# Fitting a nanobody against a strand and a helix

The edge of a β-strand offers backbone groups that want hydrogen-bond partners, while a neighbouring helix offers a bumpy, partly hydrophobic surface. A binder at such a site has to satisfy both at once, replacing water at the polar groups while fitting its side chains to the surface beside them.

Our target is a bacterial metal-sulfur cluster assembly factor, and the binder is a nanobody. All structures and binding effects here are computed predictions, not measurements.

Target sequence: MPAESGAPPDAVWDALQRVTDPELPVSIVDLGMVYAVAVYEGGRVAIDLTFTSIGCPGMEMILEDVRAAIEAVPGVTDVAIEIVWSPPWTKARLTTRGRRLLQASGLSL

Starting nanobody: EVQLVESGGGLVEAGGSLRLSCVASGLTFGKHAMAWFRQVPGQEREFVSHINAGGNIMYYADSVKGRFTISRDNAKNAMYLQMNELKPDDTAVYYCAALGEDRKYSTKLEDYDFWGQGTQVTVSS

The two are predicted to dock like this:
């Protein structure tokens, strides 16, 4: 493996997979809320995040949790989060796991 | 036969922009993570940028941060490199490369299974 410089992209993605919606026991990755992750060799991470039309998202809570999760990844020096609304989120972005978990919690999909 | 074909290279003044394209055939494009490398004659190929198979996770070498943007369009079997704020040090042959289906990420050139023939980018001062 080449010498590591900054944060590995897969470690950043794995950290995002552990962030859950405050009202649903479903990760933001499984909800399809992470549109893009850009990792820079110097440790800067930029995340494009959207919000679902399912339920009542705790936007500030999620943003704080995303920042905290990414900042904890070794090699990360800075985190920028952009909220993006285009393309609009749809339930087609749910992962198979996300859809299953939402259906188990009583939501119609 | 797998083929990766780069285009979009050329001569540009410092501060200018170019957009490189890489069109793939002979593979299931959306299952392969992709990268750009570049090479100055007499030197080893240098990693520039990587994009995962889904197109939503990108990694950039420090030398190009903030200036280059990698992207892909899996419907067109194409990957792109938007190169802005070009510097004479960016002068190189740029290569498109693809990982095998089972690999998600690498900056090591020996991990890439498929390579294009390259496109020349020349940045004059």
């Amino acid at each position: 493996m080449p010498a590591e410089s900054g944060a590995p992209p897969d470690a950043v993605w794995d950290a995002l997979q552990r962030v859950t919606d405050p009202e649903l026991p479903v990760s933001i990755v499984d909800l399809g809320m992470v549109y893009a992750v850009a990792v820079y060799e110097g440790g800067r991470v930029a995340i494009d995040l959207t919000f679902t039309s399912i339920g009542c998202p705790g936007m500030e809570m999620i943003l704080e949790d995303v920042r905290a999760a990414i900042e904890a990844v070794p090699g990360v020096t800075d985190v920028a989060i952009e909220i993006v609304w285009s393309p609009p989120w749809t339930k087609a972005r749910l992962t198979t796991r996300g859809r299953r978990l939402l259906q188990a919690s009583g939501l119609s999909l | 036969e797998v083929q990766l074909v780069e285009s979009g290279g050329g001569l540009v003044e410092a501060g200018g922009s170019l957009r490189l394209s890489c069109v793939a055939s002979g593979l299931t494009f959306g299952k392969h993570a992709m990268a750009w490398f570049r090479q100055v004659p007499g030197q080893e190929r240098e990693f520039v940028s990587h994009i995962n198979a889904g197109g939503n996770i990108m990694y950039y070498a420090d030398s190009v941060k903030g200036r280059f943007t990698i992207s892909r369009d899996n419907a067109k079997n194409a990957m792109y490199l938007q190169m802005n704020e070009l510097k004479p040090d960016d002068t190189a042959v740029y290569y498109c490369a693809a990982l095998g289906e089972d690999r998600k990420y690498s900056t090591k050139l020996e991990d890439y299974d498929f390579w294009g023939q390259g496109t020349q980018v020349t940045v004059s001062s």

Numbering runs sequentially along each chain, without an antibody scheme. In the starting model, the nanobody's CDR2 loop and adjoining framework form backbone hydrogen bonds with the target's Val37, Val39 and Glu41, while CDR2 and CDR3 reach the helix bearing Pro9 and Trp13. Each candidate makes one replacement in the parent sequence, meaning the best nanobody so far.

## 1. Y59W

The binder's Tyr59, in CDR2, rests against the target's Pro9, Val39 and Glu41 and hydrogen-bonds to the backbone of Ser5. Relative to the parent sequence, Y59W is predicted to bind far worse. No reliable pose emerges, perhaps because the wider indole cannot fit the space that tyrosine occupies.

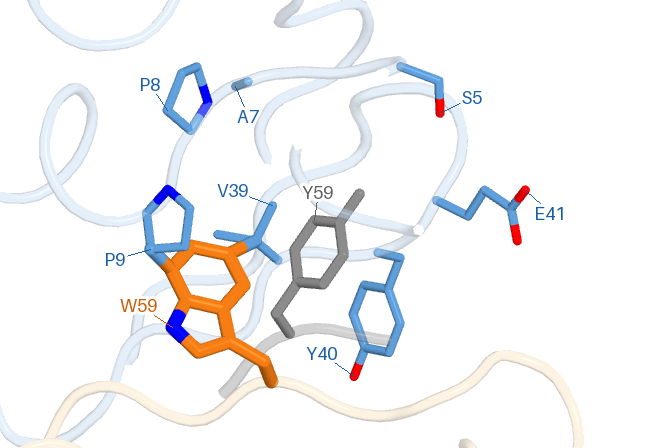
Y59W near the target's Ser5, Pro9, Val39 and Glu41, with the old side chain gray, the new one orange and target residues blue. Only one of the repeated predictions is pictured each time, with dashes for its possible hydrogen bonds; only those that persist from model to model count as bonds in the text.

## 2. Y105K

In CDR3, Tyr105 lies against the target's Pro9. The Y105K variant is predicted to lose much of its affinity, and its placement on the target becomes uncertain. Aromatic faces stack well on proline rings, and a flexible, charged lysine is probably a poor substitute.

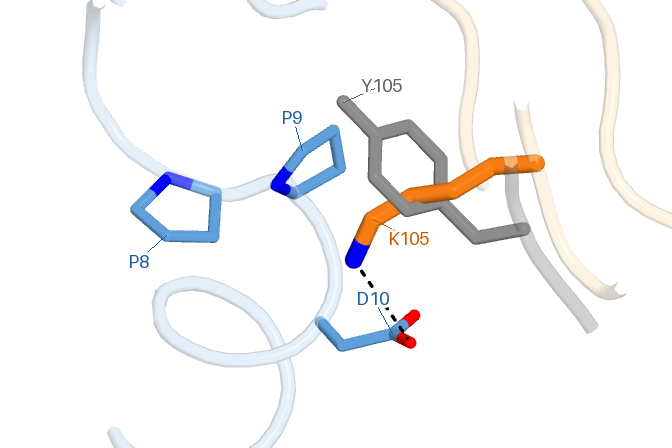
Y105K beside the target's Pro8, Pro9 and Asp10.

## 3. Y59V

This candidate puts a smaller residue in place of Tyr59, which touches the target's Ser5, Pro9, Val39 and Glu41. For Y59V, the predicted outcome is a loss of affinity. The model settles on no convincing arrangement. Valine is hydrophobic, but likely too short to span those partners.

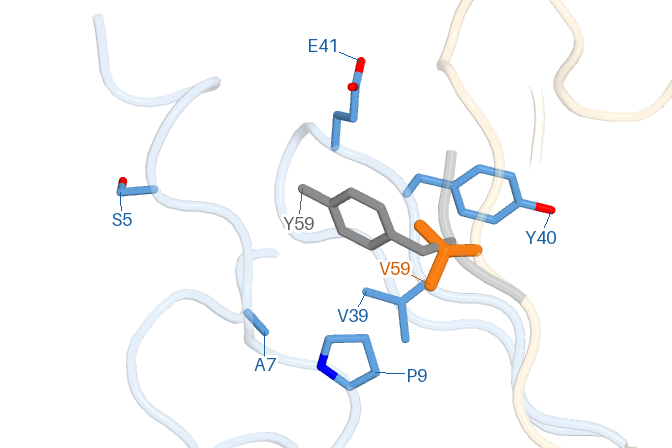
Y59V with the target's Ser5, Pro9, Val39 and Glu41.

## 4. K108P

Lys108, in CDR3, only grazes the target's Met1. K108P is expected to lower affinity sharply, and it yields no dependable pose. Losing so faint a contact hardly explains this. More plausibly, proline's constrained backbone and missing amide hydrogen disturb the loop that also carries Tyr105.

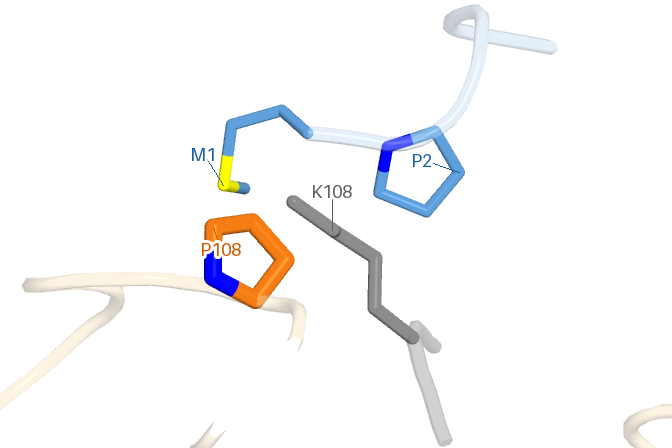
K108P overlaid on the parent's pose, near the target's Met1 and Pro2.

## 5. K108E

Here the same lysine, with its glancing contact to the target's Met1, gives way to the opposite charge. K108E is predicted to bind about as well as the parent sequence. Glu108 has no lasting contact with the target, which suggests that the lysine's charge and its brush with Met1 are dispensable. The parent sequence stays unchanged.

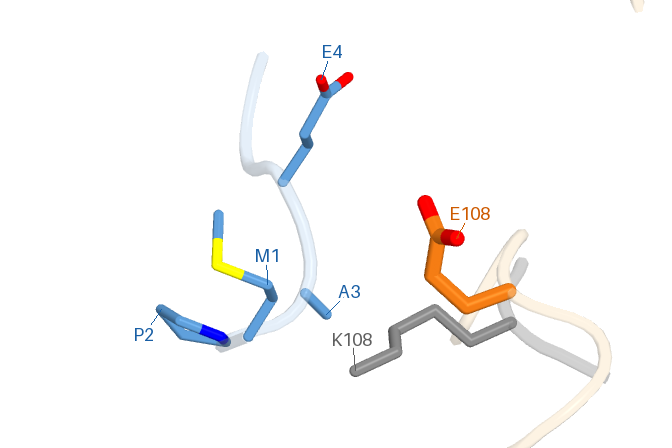
K108E near the target's Met1, Pro2, Ala3 and Glu4.

## 6. N56G

Asn56, in CDR2, forms a backbone-to-backbone hydrogen bond with the target's Val37. The N56G variant is predicted to suffer a large drop in affinity, with no well-defined complex. Glycine could make the same bond in principle, so the asparagine side chain may help hold the loop in the shape that strand pairing requires.

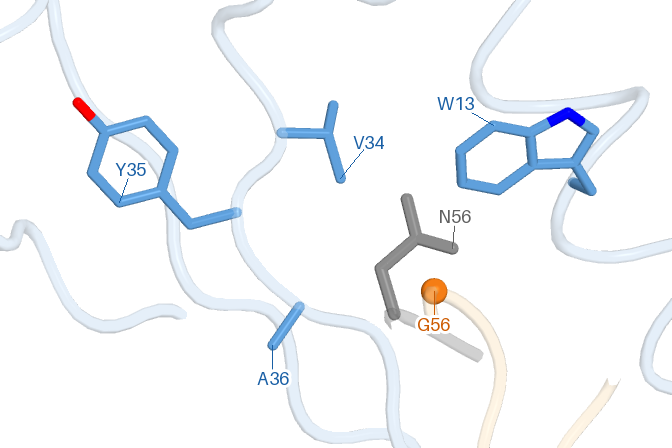
N56G with the target's Trp13, Val34, Tyr35 and Ala36.

## 7. Y105F

This replacement removes the hydroxyl from Tyr105, the ring lying on the target's Pro9. For Y105F, the prediction is a gain of affinity. Phe105 still sits on Pro9, so the contacts alone do not explain the gain. Possibly the ring does the useful work, while the hydroxyl costs energy to desolvate. Y105F joins the parent sequence.

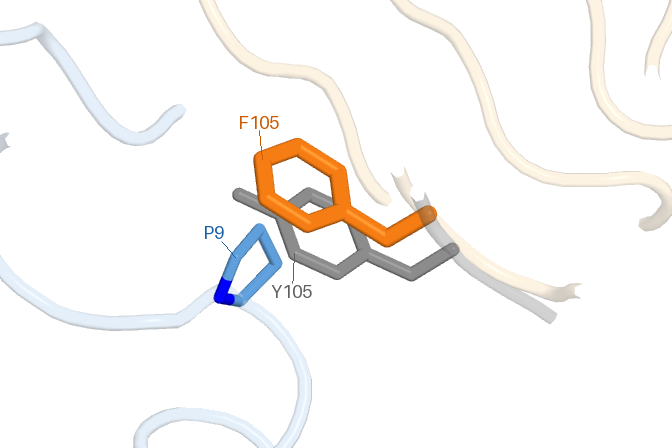
Y105F against the target's Pro9.

## 8. N56W

Asn56, whose backbone pairs with the target's Val37, now becomes the largest amino acid. N56W is expected to reduce affinity severely, and no trustworthy pose is found. Taken with the glycine result, this suggests that the loop depends on a compact side chain with asparagine's shape or polarity.

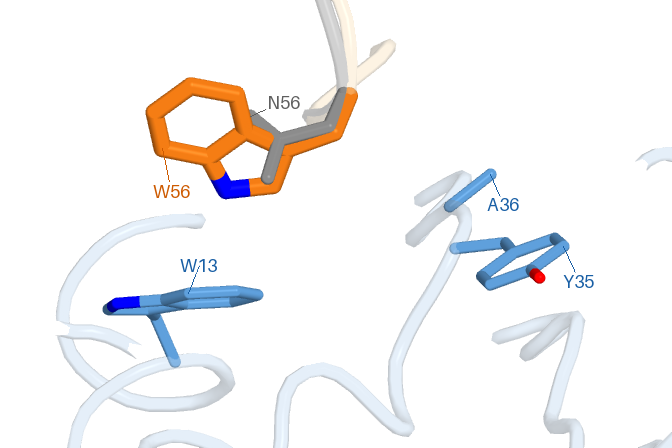
N56W overlaid on the parent's pose, near the target's Trp13, Tyr35 and Ala36.

## 9. I57L

Ile57, in CDR2, leans on the target's Trp13. Compared with the parent sequence, I57L is predicted to bind better. Leu57 keeps Trp13 and also reaches Pro9 and Val37. Moving the branch one carbon farther from the backbone seems to let it fill the hydrophobic space between helix and strand.

Elsewhere, the binder's Lys65 comes close to the target's Arg44, a potentially unfavorable meeting of positive charges. I57L is carried forward alongside Y105F.

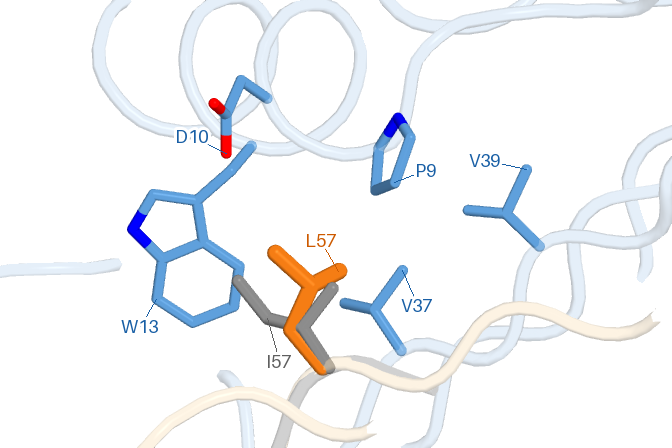
I57L among the target's Pro9, Trp13, Val37 and Val39.

## 10. M58F

Met58, in CDR2, pairs through its backbone with the target's Val37 and Val39. The M58F variant is predicted to lose affinity. Phe58 preserves those hydrogen bonds and adds contacts with Ala36 and Ala38, so extra contact is not enough. A rigid ring may sit less comfortably across this strand than flexible methionine does.

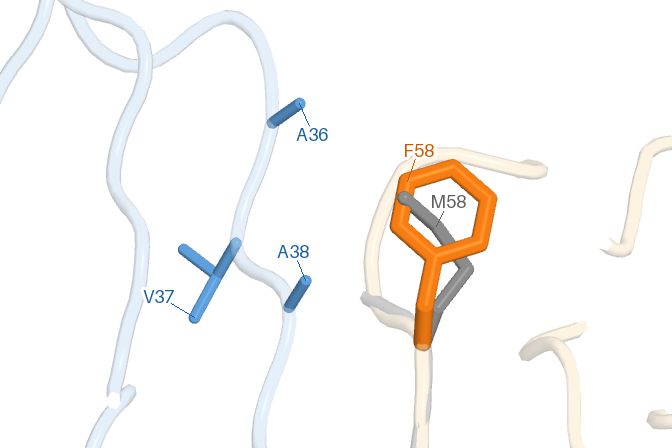
M58F over the target's Ala36, Val37 and Ala38.

## 11. A53S

Ala53 belongs to CDR2 but makes no persistent contact with the target. For A53S, the predicted outcome is essentially no change in affinity. Ser53 finds no steady partner on the target either, so its hydroxyl presumably adds little. The parent sequence keeps alanine.

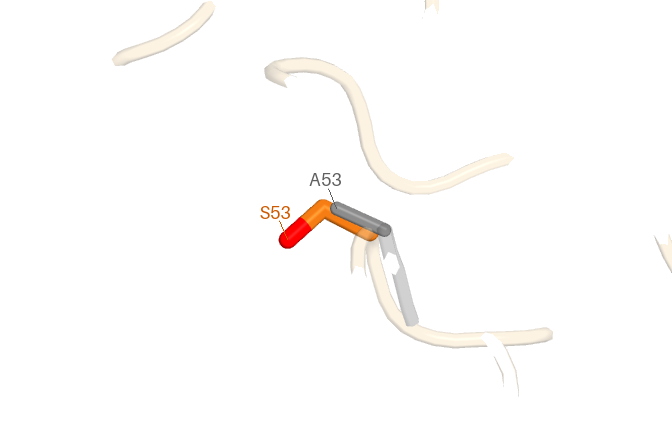
A53S, with no target residue near enough to be drawn.

## 12. Y59P

In the current parent sequence, Tyr59 nestles against the target's Pro9, Val39 and Glu41. Y59P is expected to weaken binding greatly, and the complex cannot be modelled with confidence. Proline removes the aromatic ring and probably also distorts the backbone between Met58 and Tyr60, both of which pair with the target's strand.

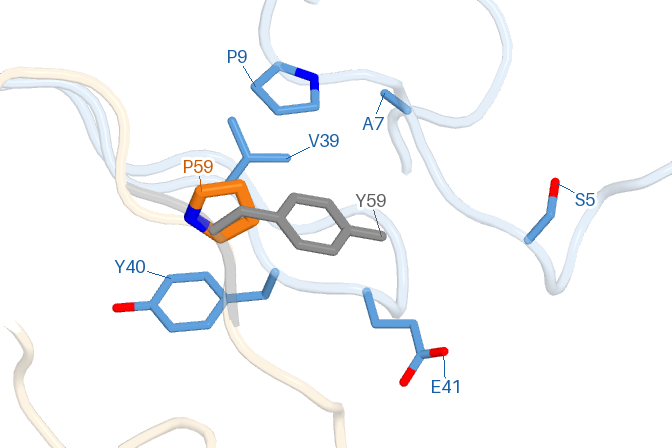
Y59P overlaid on the parent's pose, near the target's Pro9, Val39 and Glu41.

## 13. F105L

Phe105 covers the target's Pro9, and this candidate trades its ring for an aliphatic side chain. Relative to the parent sequence, F105L is predicted to bind much worse. Leu105 only skims Pro9. Hydrophobicity alone seems insufficient without the reach and flat face of a ring.

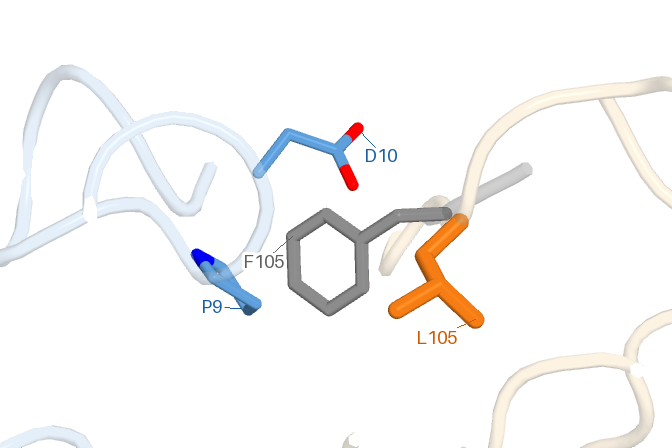
F105L beside the target's Pro9 and Asp10.

## 14. M58W

Met58, with its backbone bonds to the target's Val37 and Val39, is replaced by tryptophan. The M58W variant is predicted to lose a great deal of affinity. The bonds survive, Trp58 touches Ala36 and Ala38, and the binder's Tyr59 gains contact with the target's Tyr40.

These contacts do not account for the loss. Still, the larger ring fares worse than phenylalanine did, which hints that bulk here strains the fit.

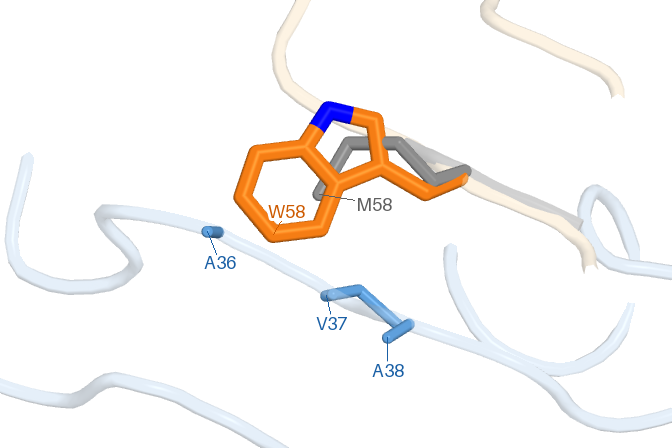
M58W over the target's Ala36, Val37 and Ala38.

## 15. F105I

Isoleucine now takes the place of Phe105, the ring on the target's Pro9. For F105I, the prediction is a large loss of affinity, with no secure pose. Like lysine and leucine, isoleucine lacks an aromatic face, strengthening the inference that Pro9 is best met by one.

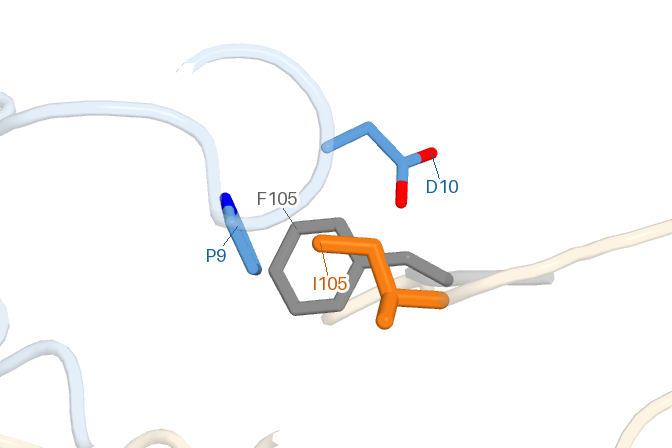
F105I overlaid on the parent's pose, near the target's Pro9 and Asp10.

## 16. K108D

In the current parent sequence, Lys108 has no steady contact with the target. K108D is expected to raise affinity. Asp108 has no stable contact either, although the binder's Lys65 is no longer close to the target's Arg44.

Relief of that repulsion may help, but the link is indirect and uncertain. Charge reversal alone is an incomplete explanation, since glutamate made no predicted difference in an earlier parent. K108D is kept.

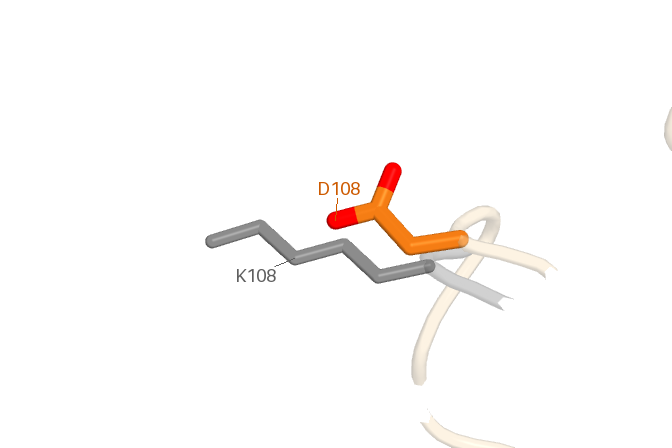
K108D, with no target residue within drawing range.

## What this target wants

The best design combines I57L, Y105F and K108D. It is predicted to bind far better than the starting nanobody, and its interface is modelled with confidence.

Final nanobody: EVQLVESGGGLVEAGGSLRLSCVASGLTFGKHAMAWFRQVPGQEREFVSHINAGGNLMYYADSVKGRFTISRDNAKNAMYLQMNELKPDDTAVYYCAALGEDRKFSTDLEDYDFWGQGTQVTVSS

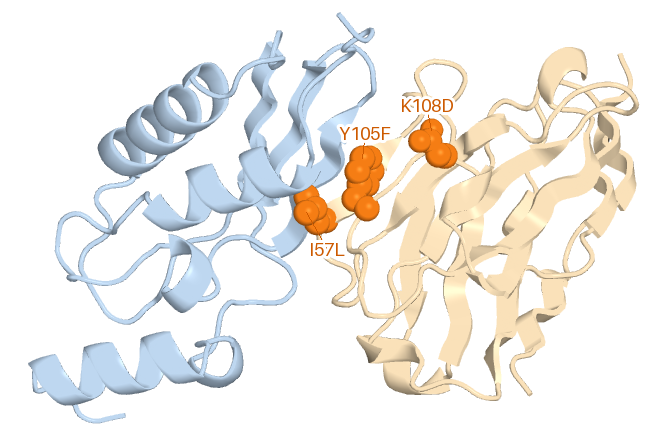
The final complex, with the target pale blue, the binder pale orange and side chains that differ from the start as orange spheres.

The predictions favor a binder that pairs with the target's strand from Val37 to Glu41, using the backbones of Asn56, Met58 and Tyr60. Asn56, which also touches the target's Trp13 in the final model, is preferred to glycine or tryptophan, and flexible Met58 to an aromatic. The framework's Tyr60, Asp62 and Lys65 add contacts around the target's Tyr40 and Glu41, though none was varied.

Beside the strand, the models favor surrounding the target's Pro9 with three binder side chains. Leucine at 57 bridges to Trp13 and Val37, tyrosine at 59 spans to Val39 and Glu41, and an aromatic ring at 105, preferably phenylalanine, lies against the proline. Away from direct contact, position 53 tolerates serine, and aspartate is favored at 108 for reasons that remain unclear.

The predictions argue against proline at 59 or 108, tryptophan at 56, 58 or 59, and giving up the ring at 59 or 105. A closely fitting shape appears to matter more on this target than added bulk.